Side chain swaps in a minibinder against a Lactiplantibacillus plantarum lysin

The target is a lysin from Lactiplantibacillus plantarum, or possibly one domain of it. Its binding site combines helical surface with loops, offering aromatic side chains alongside exposed backbone.

Target sequence: MGYGCLATGPANNSLEYVKTDASHTYYTVVSGDSWWSIAKRNGLSMYTLASQNGKSIYSTIYPGIKLIIK

Starting minibinder, 93 residues: SLSRRAKELIEILMALALEAAELAGASKKEKAEVRRLVRKMLKSKRIRRALRYARRIRRYVEKIIDKYGAKSLYDYLDDFDEVARMLEELDRQ

Predicted starting complex, target first:
């Protein structure tokens, strides 16, 4: 967390300092991707990958959806 | 009966096949045929029988991919082949 970054602007008082989802790394699915292939590339089981995205391995993943990989 | 690991690999084969057929835009009838073959694979009590059905599933899904021009989905077949090889290796142990 960068304390100095938040302290420097005149807009420091605004709610524009919205929480970012910086704790997550996202991957955008491309054609040909499967739960198996994405999980394998990221050192996860496909069961873990699916469940951390609120899905099961039987859910179809379409190109363009974003998955949490971290 | 089949080991826990064999059942996991068979489940992965099922997921790959069903997803590929869905993403390729297979007809209701074509998806039903994939499901029929998958059910037979899941009922197999021996790895070799499951692999025989997996090979039939692989060929049928390839026909679907070809029919609908879904060339990117050949990656699903590559993944399917990889998992099938893992199942074959397990059978040799």
């Amino acid at each position: 967390m960068g304390y100095g970054c938040l302290a420097t602007g005149p807009a420091n008082n605004s709610l524009e300092y919205v929480k970012t989802d910086a704790s997550h790394t996202y991957y955008t699915v491309v054609s040909g991707d499967s739960w198996w292939s994405i999980a394998k590339r990221n050192g996860l089981s496909m069961y873990t990958l699916a469940s951390q995205n609120g899905k099961s391995i039987y859910s179809t993943i379409y190109p363009g959806i974003k998955l949490i990989i971290k | 009966s089949l080991s826990r690991r064999a059942k996991e690999l068979i489940e992965i084969l099922m997921a790959l096949a069903l997803e590929a057929a869905e993403l390729a835009g297979a007809s209701k009838k074509e998806k039903a045929e994939v499901r029929r073959l998958v059910r037979k694979m899941l009922k197999s009590k021996r790895i070799r029988r499951a692999l025989r059905y997996a090979r039939r599933i692989r060929r049928y899904v390839e026909k679907i991919i070809d029919k609908y021009g879904a060339k990117s989905l050949y990656d699903y077949l590559d993944d399917f082949d990889e998992v099938a090889r893992m199942l074959e290796e397990l059978d040799r142990q």

The binder's first helix lies against target Trp36, Met46 and Tyr47 and the loop from Ile57 to Tyr62. Its fourth helix meets the loop around target Gly32, Asp33 and Ser34, and also reaches Trp36. All structures and binding effects here come from computed models of the complex, not from measurements. Each trial is compared with the baseline, the best design up to that point.

Trial 1, I12V/M14I, is predicted to be helpful. The smaller Val12 still rests against target Trp36 and Met46, and Ile14 takes over methionine's contact with target Tyr58. Binder Ala15 now reaches target Ile57 and Tyr58, while binder Glu82 gains a hydrogen bond to Trp36. Shorter side chains may let the helix settle closer, though neither swap is tested alone. Both enter the baseline.

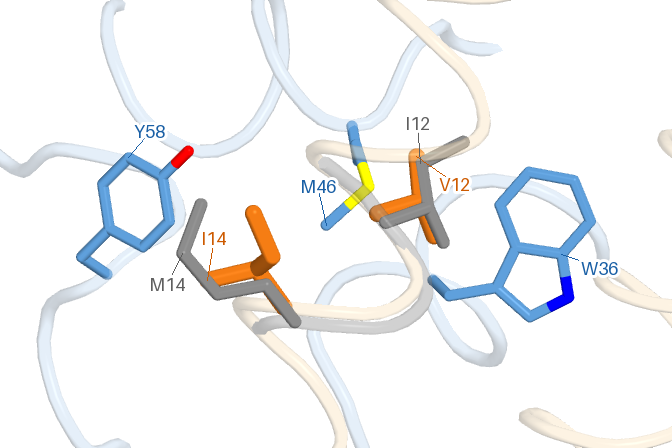
I12V/M14I beside target Trp36, Met46 and Tyr58, with old side chains gray, new ones orange and target residues blue. Throughout, dashed lines are the polar contacts of just the one model drawn; the description keeps to bonds found in a majority of the models.

Trial 2, E11N/I14L, is expected to reduce affinity sharply. No reliable bound arrangement emerges. Asparagine may be too short to keep binder Glu11's hydrogen bond to target Tyr47, but its effect cannot be separated from the leucine's.

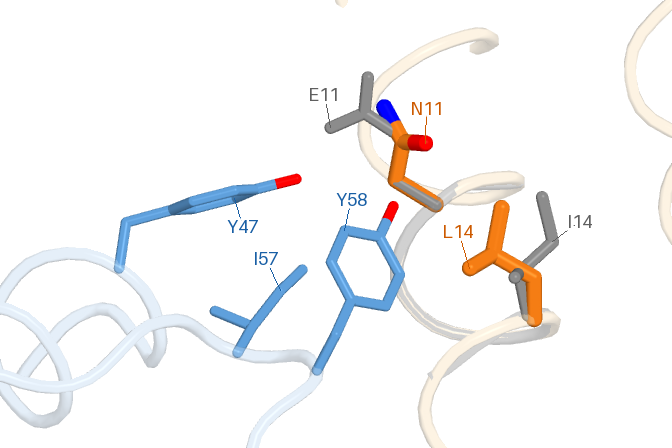
E11N/I14L laid onto the baseline pose, near target Tyr47, Ile57 and Tyr58.

In trial 3, A15F/L16V/L18I is predicted to be very harmful, and the binder's placement is uncertain. In the baseline, binder Leu16 and Leu18 only graze the target, whereas Ala15 sits against target Ile57 and Tyr58. A phenyl ring may not fit where that methyl group does.

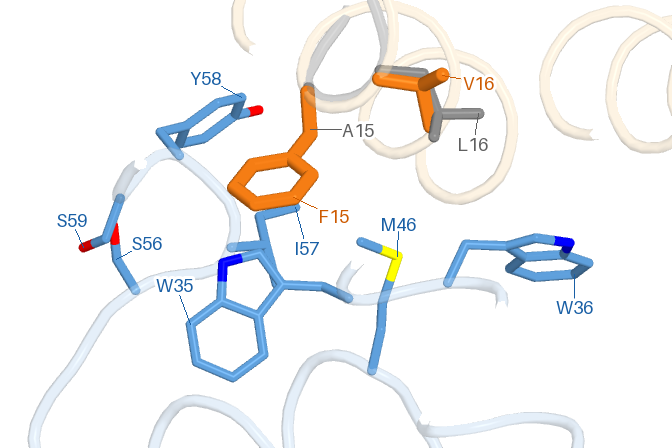
A15F/L16V laid onto the baseline pose, near target Trp36, Met46, Ile57 and Tyr58.

Trial 4 makes the single swap E19Q, which is expected to enhance affinity greatly. Binder Glu19 made only glancing contact, but Gln19 lies against target Ser59 and Thr60 and hydrogen bonds to the backbone of Ile57 and Ser59. The likely reason is that an amide can donate hydrogen bonds to backbone carbonyls, which a similarly sized carboxylate cannot. Gln19 joins the baseline.

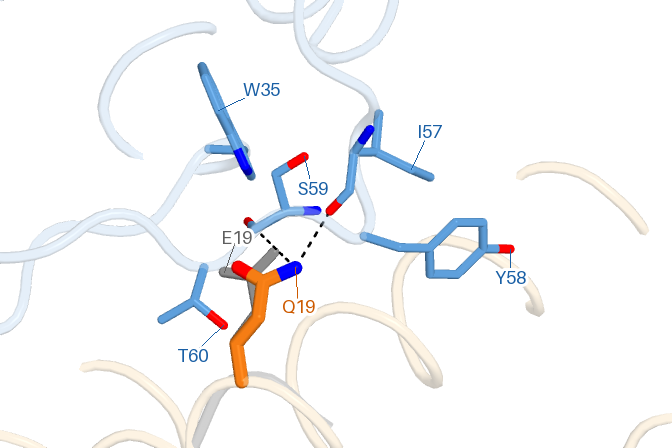
E19Q with target Trp35 and the stretch from Ile57 to Thr60.

Trial 5, L23W, is predicted to be strongly harmful. Binder Leu23 touches target Thr60 and Tyr62, while tryptophan spreads over Ser31, Ile61, Tyr62 and Pro63 and bonds to the Ile61 backbone. Meanwhile, binder Gln19 trades its backbone partners for Ile61, and binder Ala15 leaves Ile57. The large ring may disturb how the helix sits, despite its wider reach.

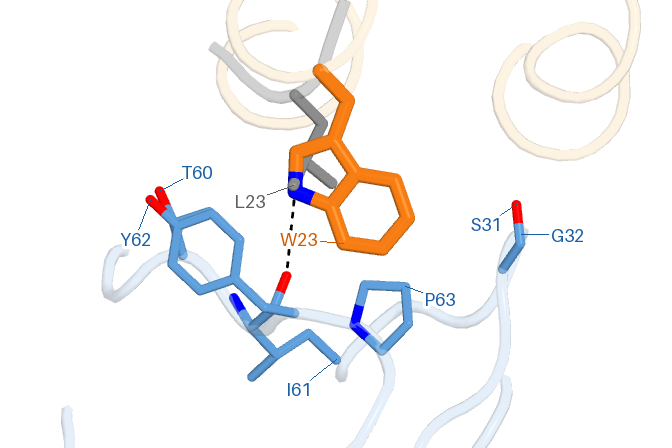
L23W among target Ser31, Thr60, Ile61, Tyr62 and Pro63.

With E8V/V12I/D79F in trial 6, affinity is expected to be much reduced. Val8 meets target Tyr47, and Ile12 keeps valine's partners. Phe79 stays against target Trp36 but cannot make aspartate's hydrogen bond to target Ser34, a plausible cost. Binder Gln19 again switches to target Ile61.

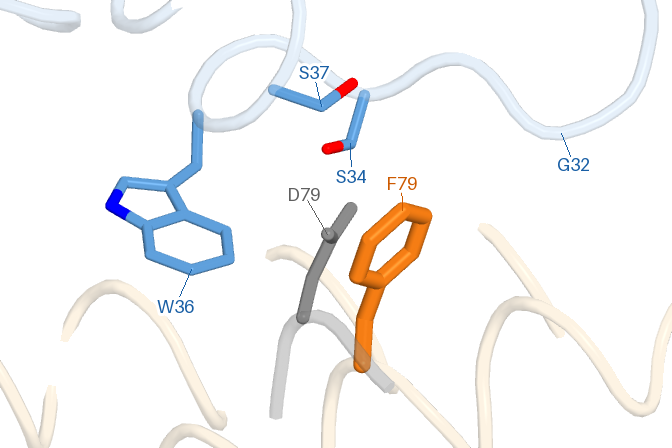
D79F beside target Gly32, Ser34, Trp36 and Ser37.

Trial 7 pairs V12I/V83Y and is predicted to be very harmful. Tyr83 adds a hydrogen bond to target Trp36, yet the binder shifts, with its Ala15 losing target Ile57 and Tyr58 and its Gln19 losing the bond to Ile57. Extra bulk around Trp36 may push the helices out of place.

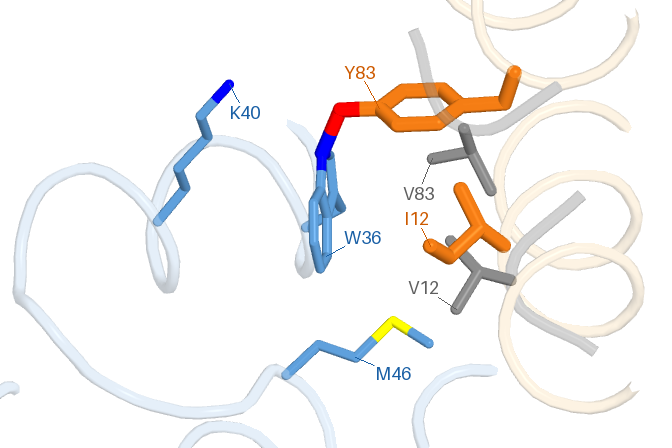
V12I/V83Y around target Trp36, Lys40 and Met46.

Trial 8, L16K/L23F, is expected to reduce affinity substantially. There is no dependable model of this complex. A charge near target Trp36 or a rigid ring against target Thr60 and Tyr62 could be responsible.

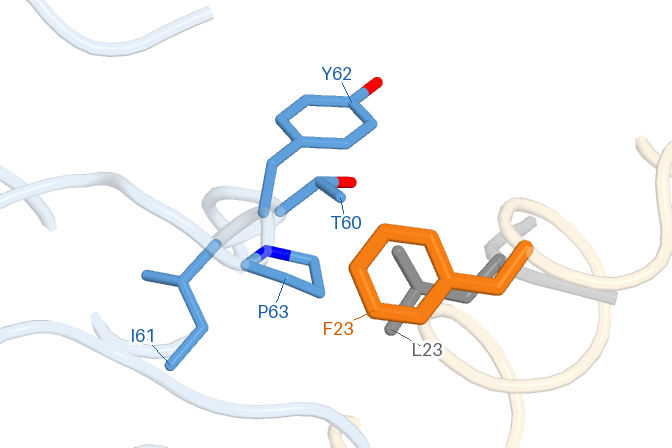
L23F beside target Thr60, Ile61, Tyr62 and Pro63.

In trial 9, I14G is predicted to be harmless, with little change either way. Glycine gives up most of the contact with target Tyr58, but binder Leu18 moves against that ring and binder Glu8 meets target Tyr47, perhaps compensating. The baseline keeps Ile14.

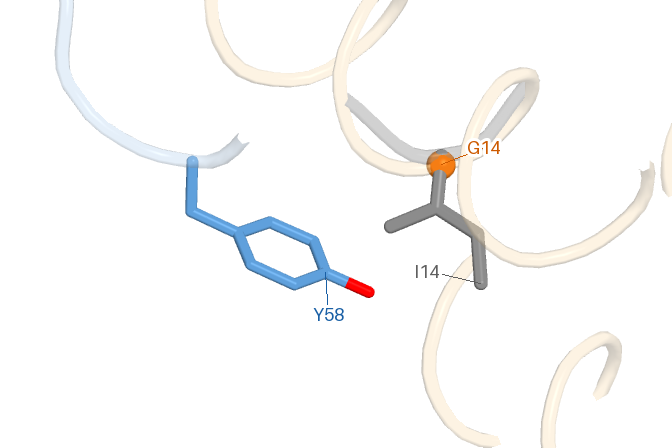
I14G next to target Tyr58.

Trial 10, E11F/E22L, is predicted to do considerable harm. Phe11 loses glutamate's hydrogen bond to target Tyr47 and only brushes the surface in return. Leu22 makes firmer contact with target Thr60, while binder Gln19 no longer rests on Ser59. The added hydrophobic surface seems a poor trade for the polar bond.

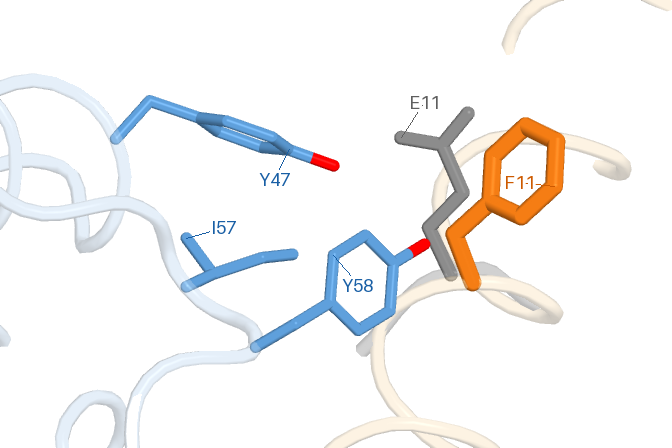
E11F near target Tyr47, Ile57 and Tyr58.

Trial 11 combines E8Y/E11L/A15M and is expected to reduce affinity greatly. The binder cannot be placed with confidence. Two earlier suspects recur: removing binder Glu11's bond to target Tyr47, and enlarging binder Ala15.

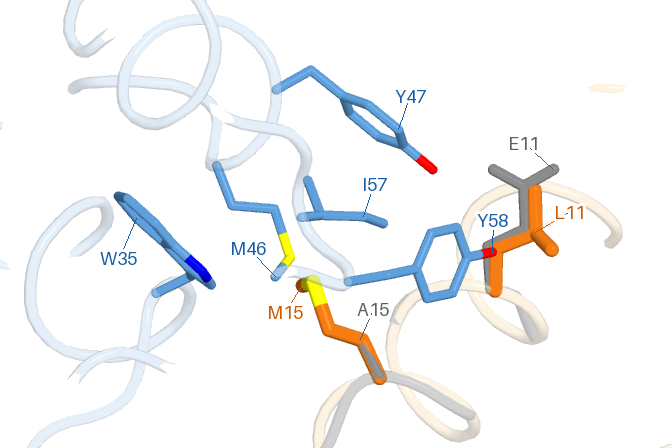
E11L/A15M laid onto the baseline pose, near target Met46, Tyr47, Ile57 and Tyr58.

For trial 12, E8W/I14W/E22T, the prediction is strongly harmful. The new side chains touch target Tyr47, Tyr58 and Thr60 respectively, while binder Gln19 leaves Ile57 and Ser59 for Ile61. The contacts do not clearly explain so large a loss.

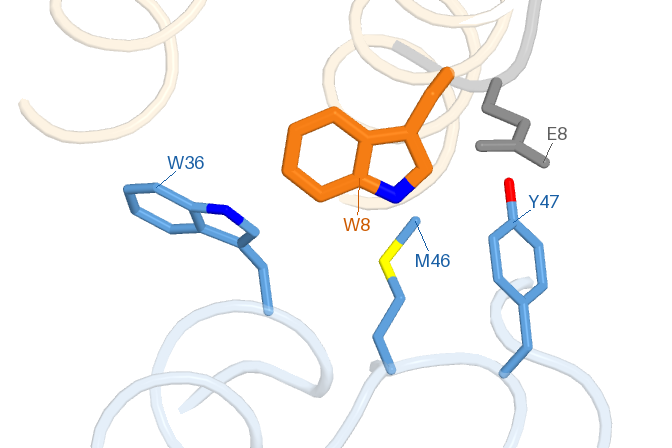
E8W beside target Trp36, Met46 and Tyr47.

Trial 13, E11K/L16F/L23P, is expected to reduce affinity severely, and it yields no trustworthy complex. Lysine reverses the charge facing target Tyr47, phenylalanine adds bulk near target Ser34, and proline tends to break helices. Any of these could contribute.

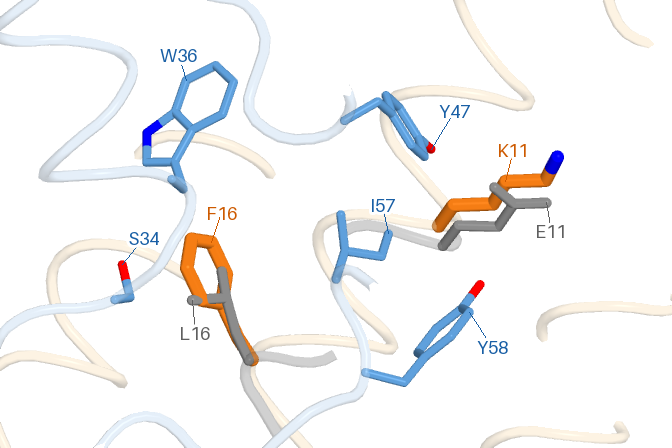
E11K/L16F with target Ser34, Trp36, Tyr47, Ile57 and Tyr58.

In trial 14, E8M/I14V/D79E is predicted to be helpful. Where binder Glu8 hardly reached target Tyr47, flexible, nonpolar Met8 lies across Trp36, Met46 and Tyr47. Val14 stays on target Tyr58, joined by binder Leu18, and Glu79 preserves both the Ser34 hydrogen bond and the Trp36 contact. Better hydrophobic coverage is a plausible explanation, though no swap is isolated. Binder Gln19 switches to target Ile61 and binder Ala15 leaves Ile57 here too, so that rearrangement alone is unlikely to explain the earlier losses. All three swaps enter the baseline.

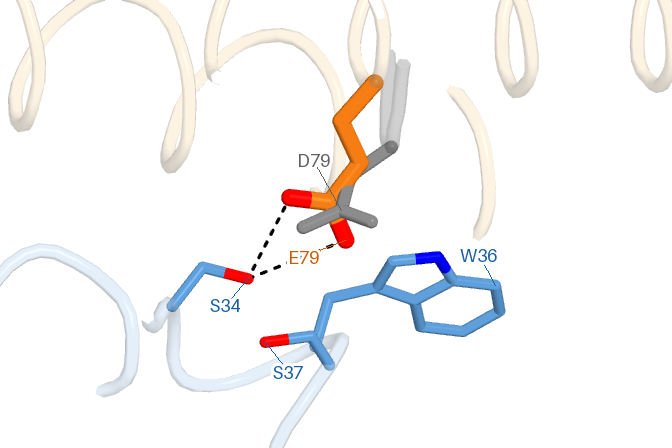
D79E beside target Ser34, Trp36 and Ser37.

Trial 15, V12S/V14Y/E79K, is predicted to be highly harmful, leaving the binding geometry unresolved. Serine puts a polar group by target Trp36 and Met46, tyrosine adds bulk by Tyr58, and lysine replaces the carboxylate that bonds to Ser34. Their separate effects are unknown.

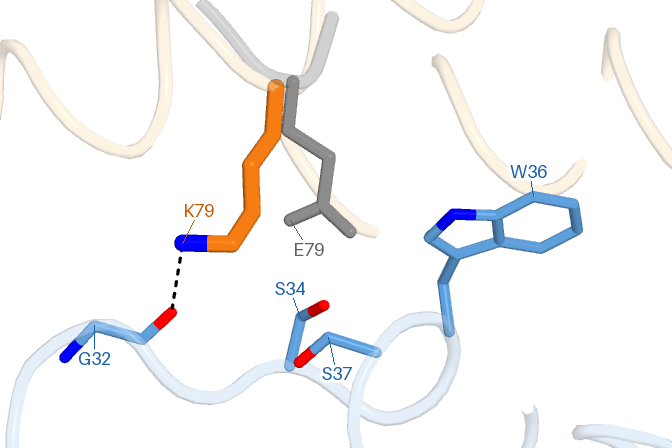
E79K near target Gly32, Ser34, Trp36 and Ser37.

Trial 16, L16F alone, is expected to reduce affinity sharply. Binder Leu16 only skims target Ser34, whereas phenylalanine presses on Ser34 and Trp36. Binder Tyr76 loses its contact with Ser34, binder Glu79 loses its hydrogen bond there, and binder Ala15 leaves target Tyr58. The ring appears to crowd out its neighbors' interactions.

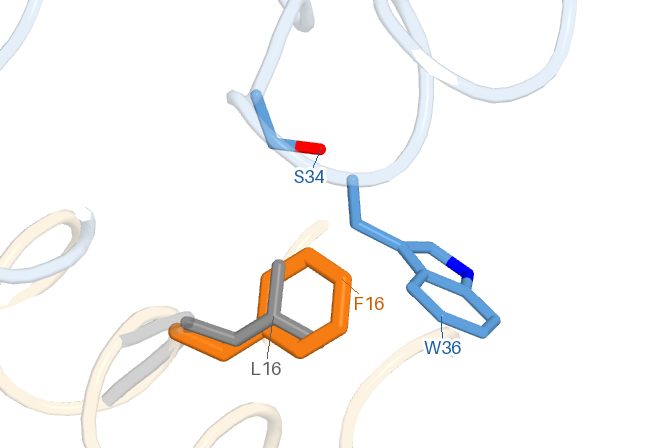
L16F beside target Ser34 and Trp36.

Trial 17, L18V/Y76H/V83W, is predicted to be very harmful, with no convincing bound structure. In the baseline, binder Tyr76 covers target Gly32, Asp33 and Ser34 and bonds to the Asp33 backbone, which the shorter histidine may fail to reach. Trimming binder Leu18 or enlarging Val83 could also matter.

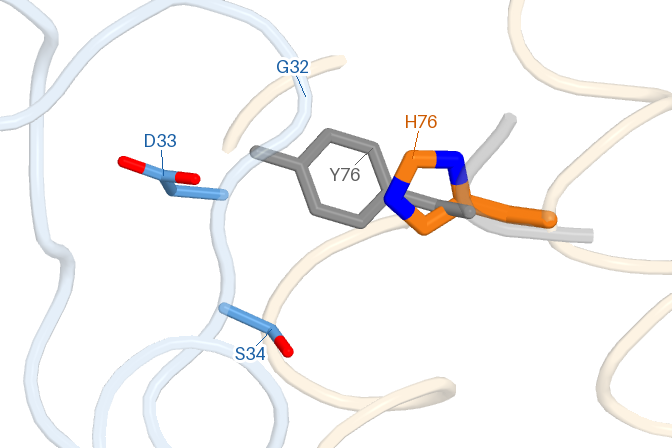
Y76H beside target Gly32, Asp33 and Ser34.

The best design overall comes from trial 14. It carries E8M/I12V/M14V/E19Q/D79E relative to the start, has a confidently modelled interface, and is predicted to bind far better.

Final sequence: SLSRRAKMLIEVLVALALQAAELAGASKKEKAEVRRLVRKMLKSKRIRRALRYARRIRRYVEKIIDKYGAKSLYDYLDEFDEVARMLEELDRQ

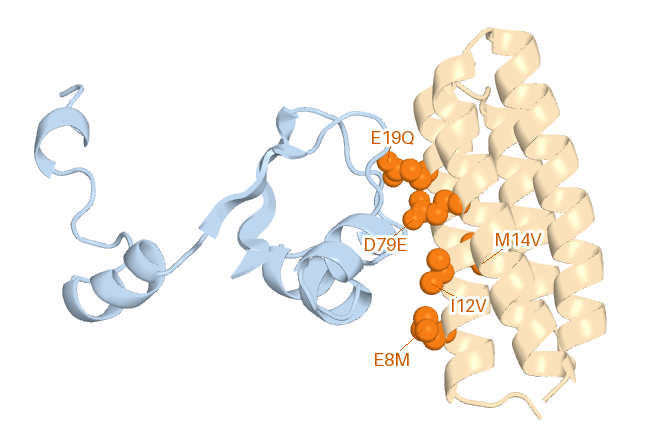
The final complex, with the target pale blue, the binder pale orange and side chains that differ from the start as orange spheres.

For this target, the predictions favor modest nonpolar side chains around the exposed aromatic rings. Binder Met8, Val12, Val83 and Met86 surround target Trp36; binder Val14, Ala15 and Leu18 meet target Tyr58; and binder Leu23 covers target Thr60 and Tyr62. Position 14 can lose its side chain at little predicted cost.

They also favor well-placed polar groups. The clearest is glutamine at binder position 19, facing the target's loop backbone. Glu11 bonding to target Tyr47, an acid at 79 bonding to Ser34, and Tyr76 reaching the Asp33 backbone also look worth keeping, although that evidence comes from combined swaps.

What the predictions most clearly discourage is added aromatic bulk at binder positions 16 and 23, and, less certainly, larger side chains at 15 and 83. A bigger residue can touch more of this target and still lower the expected affinity.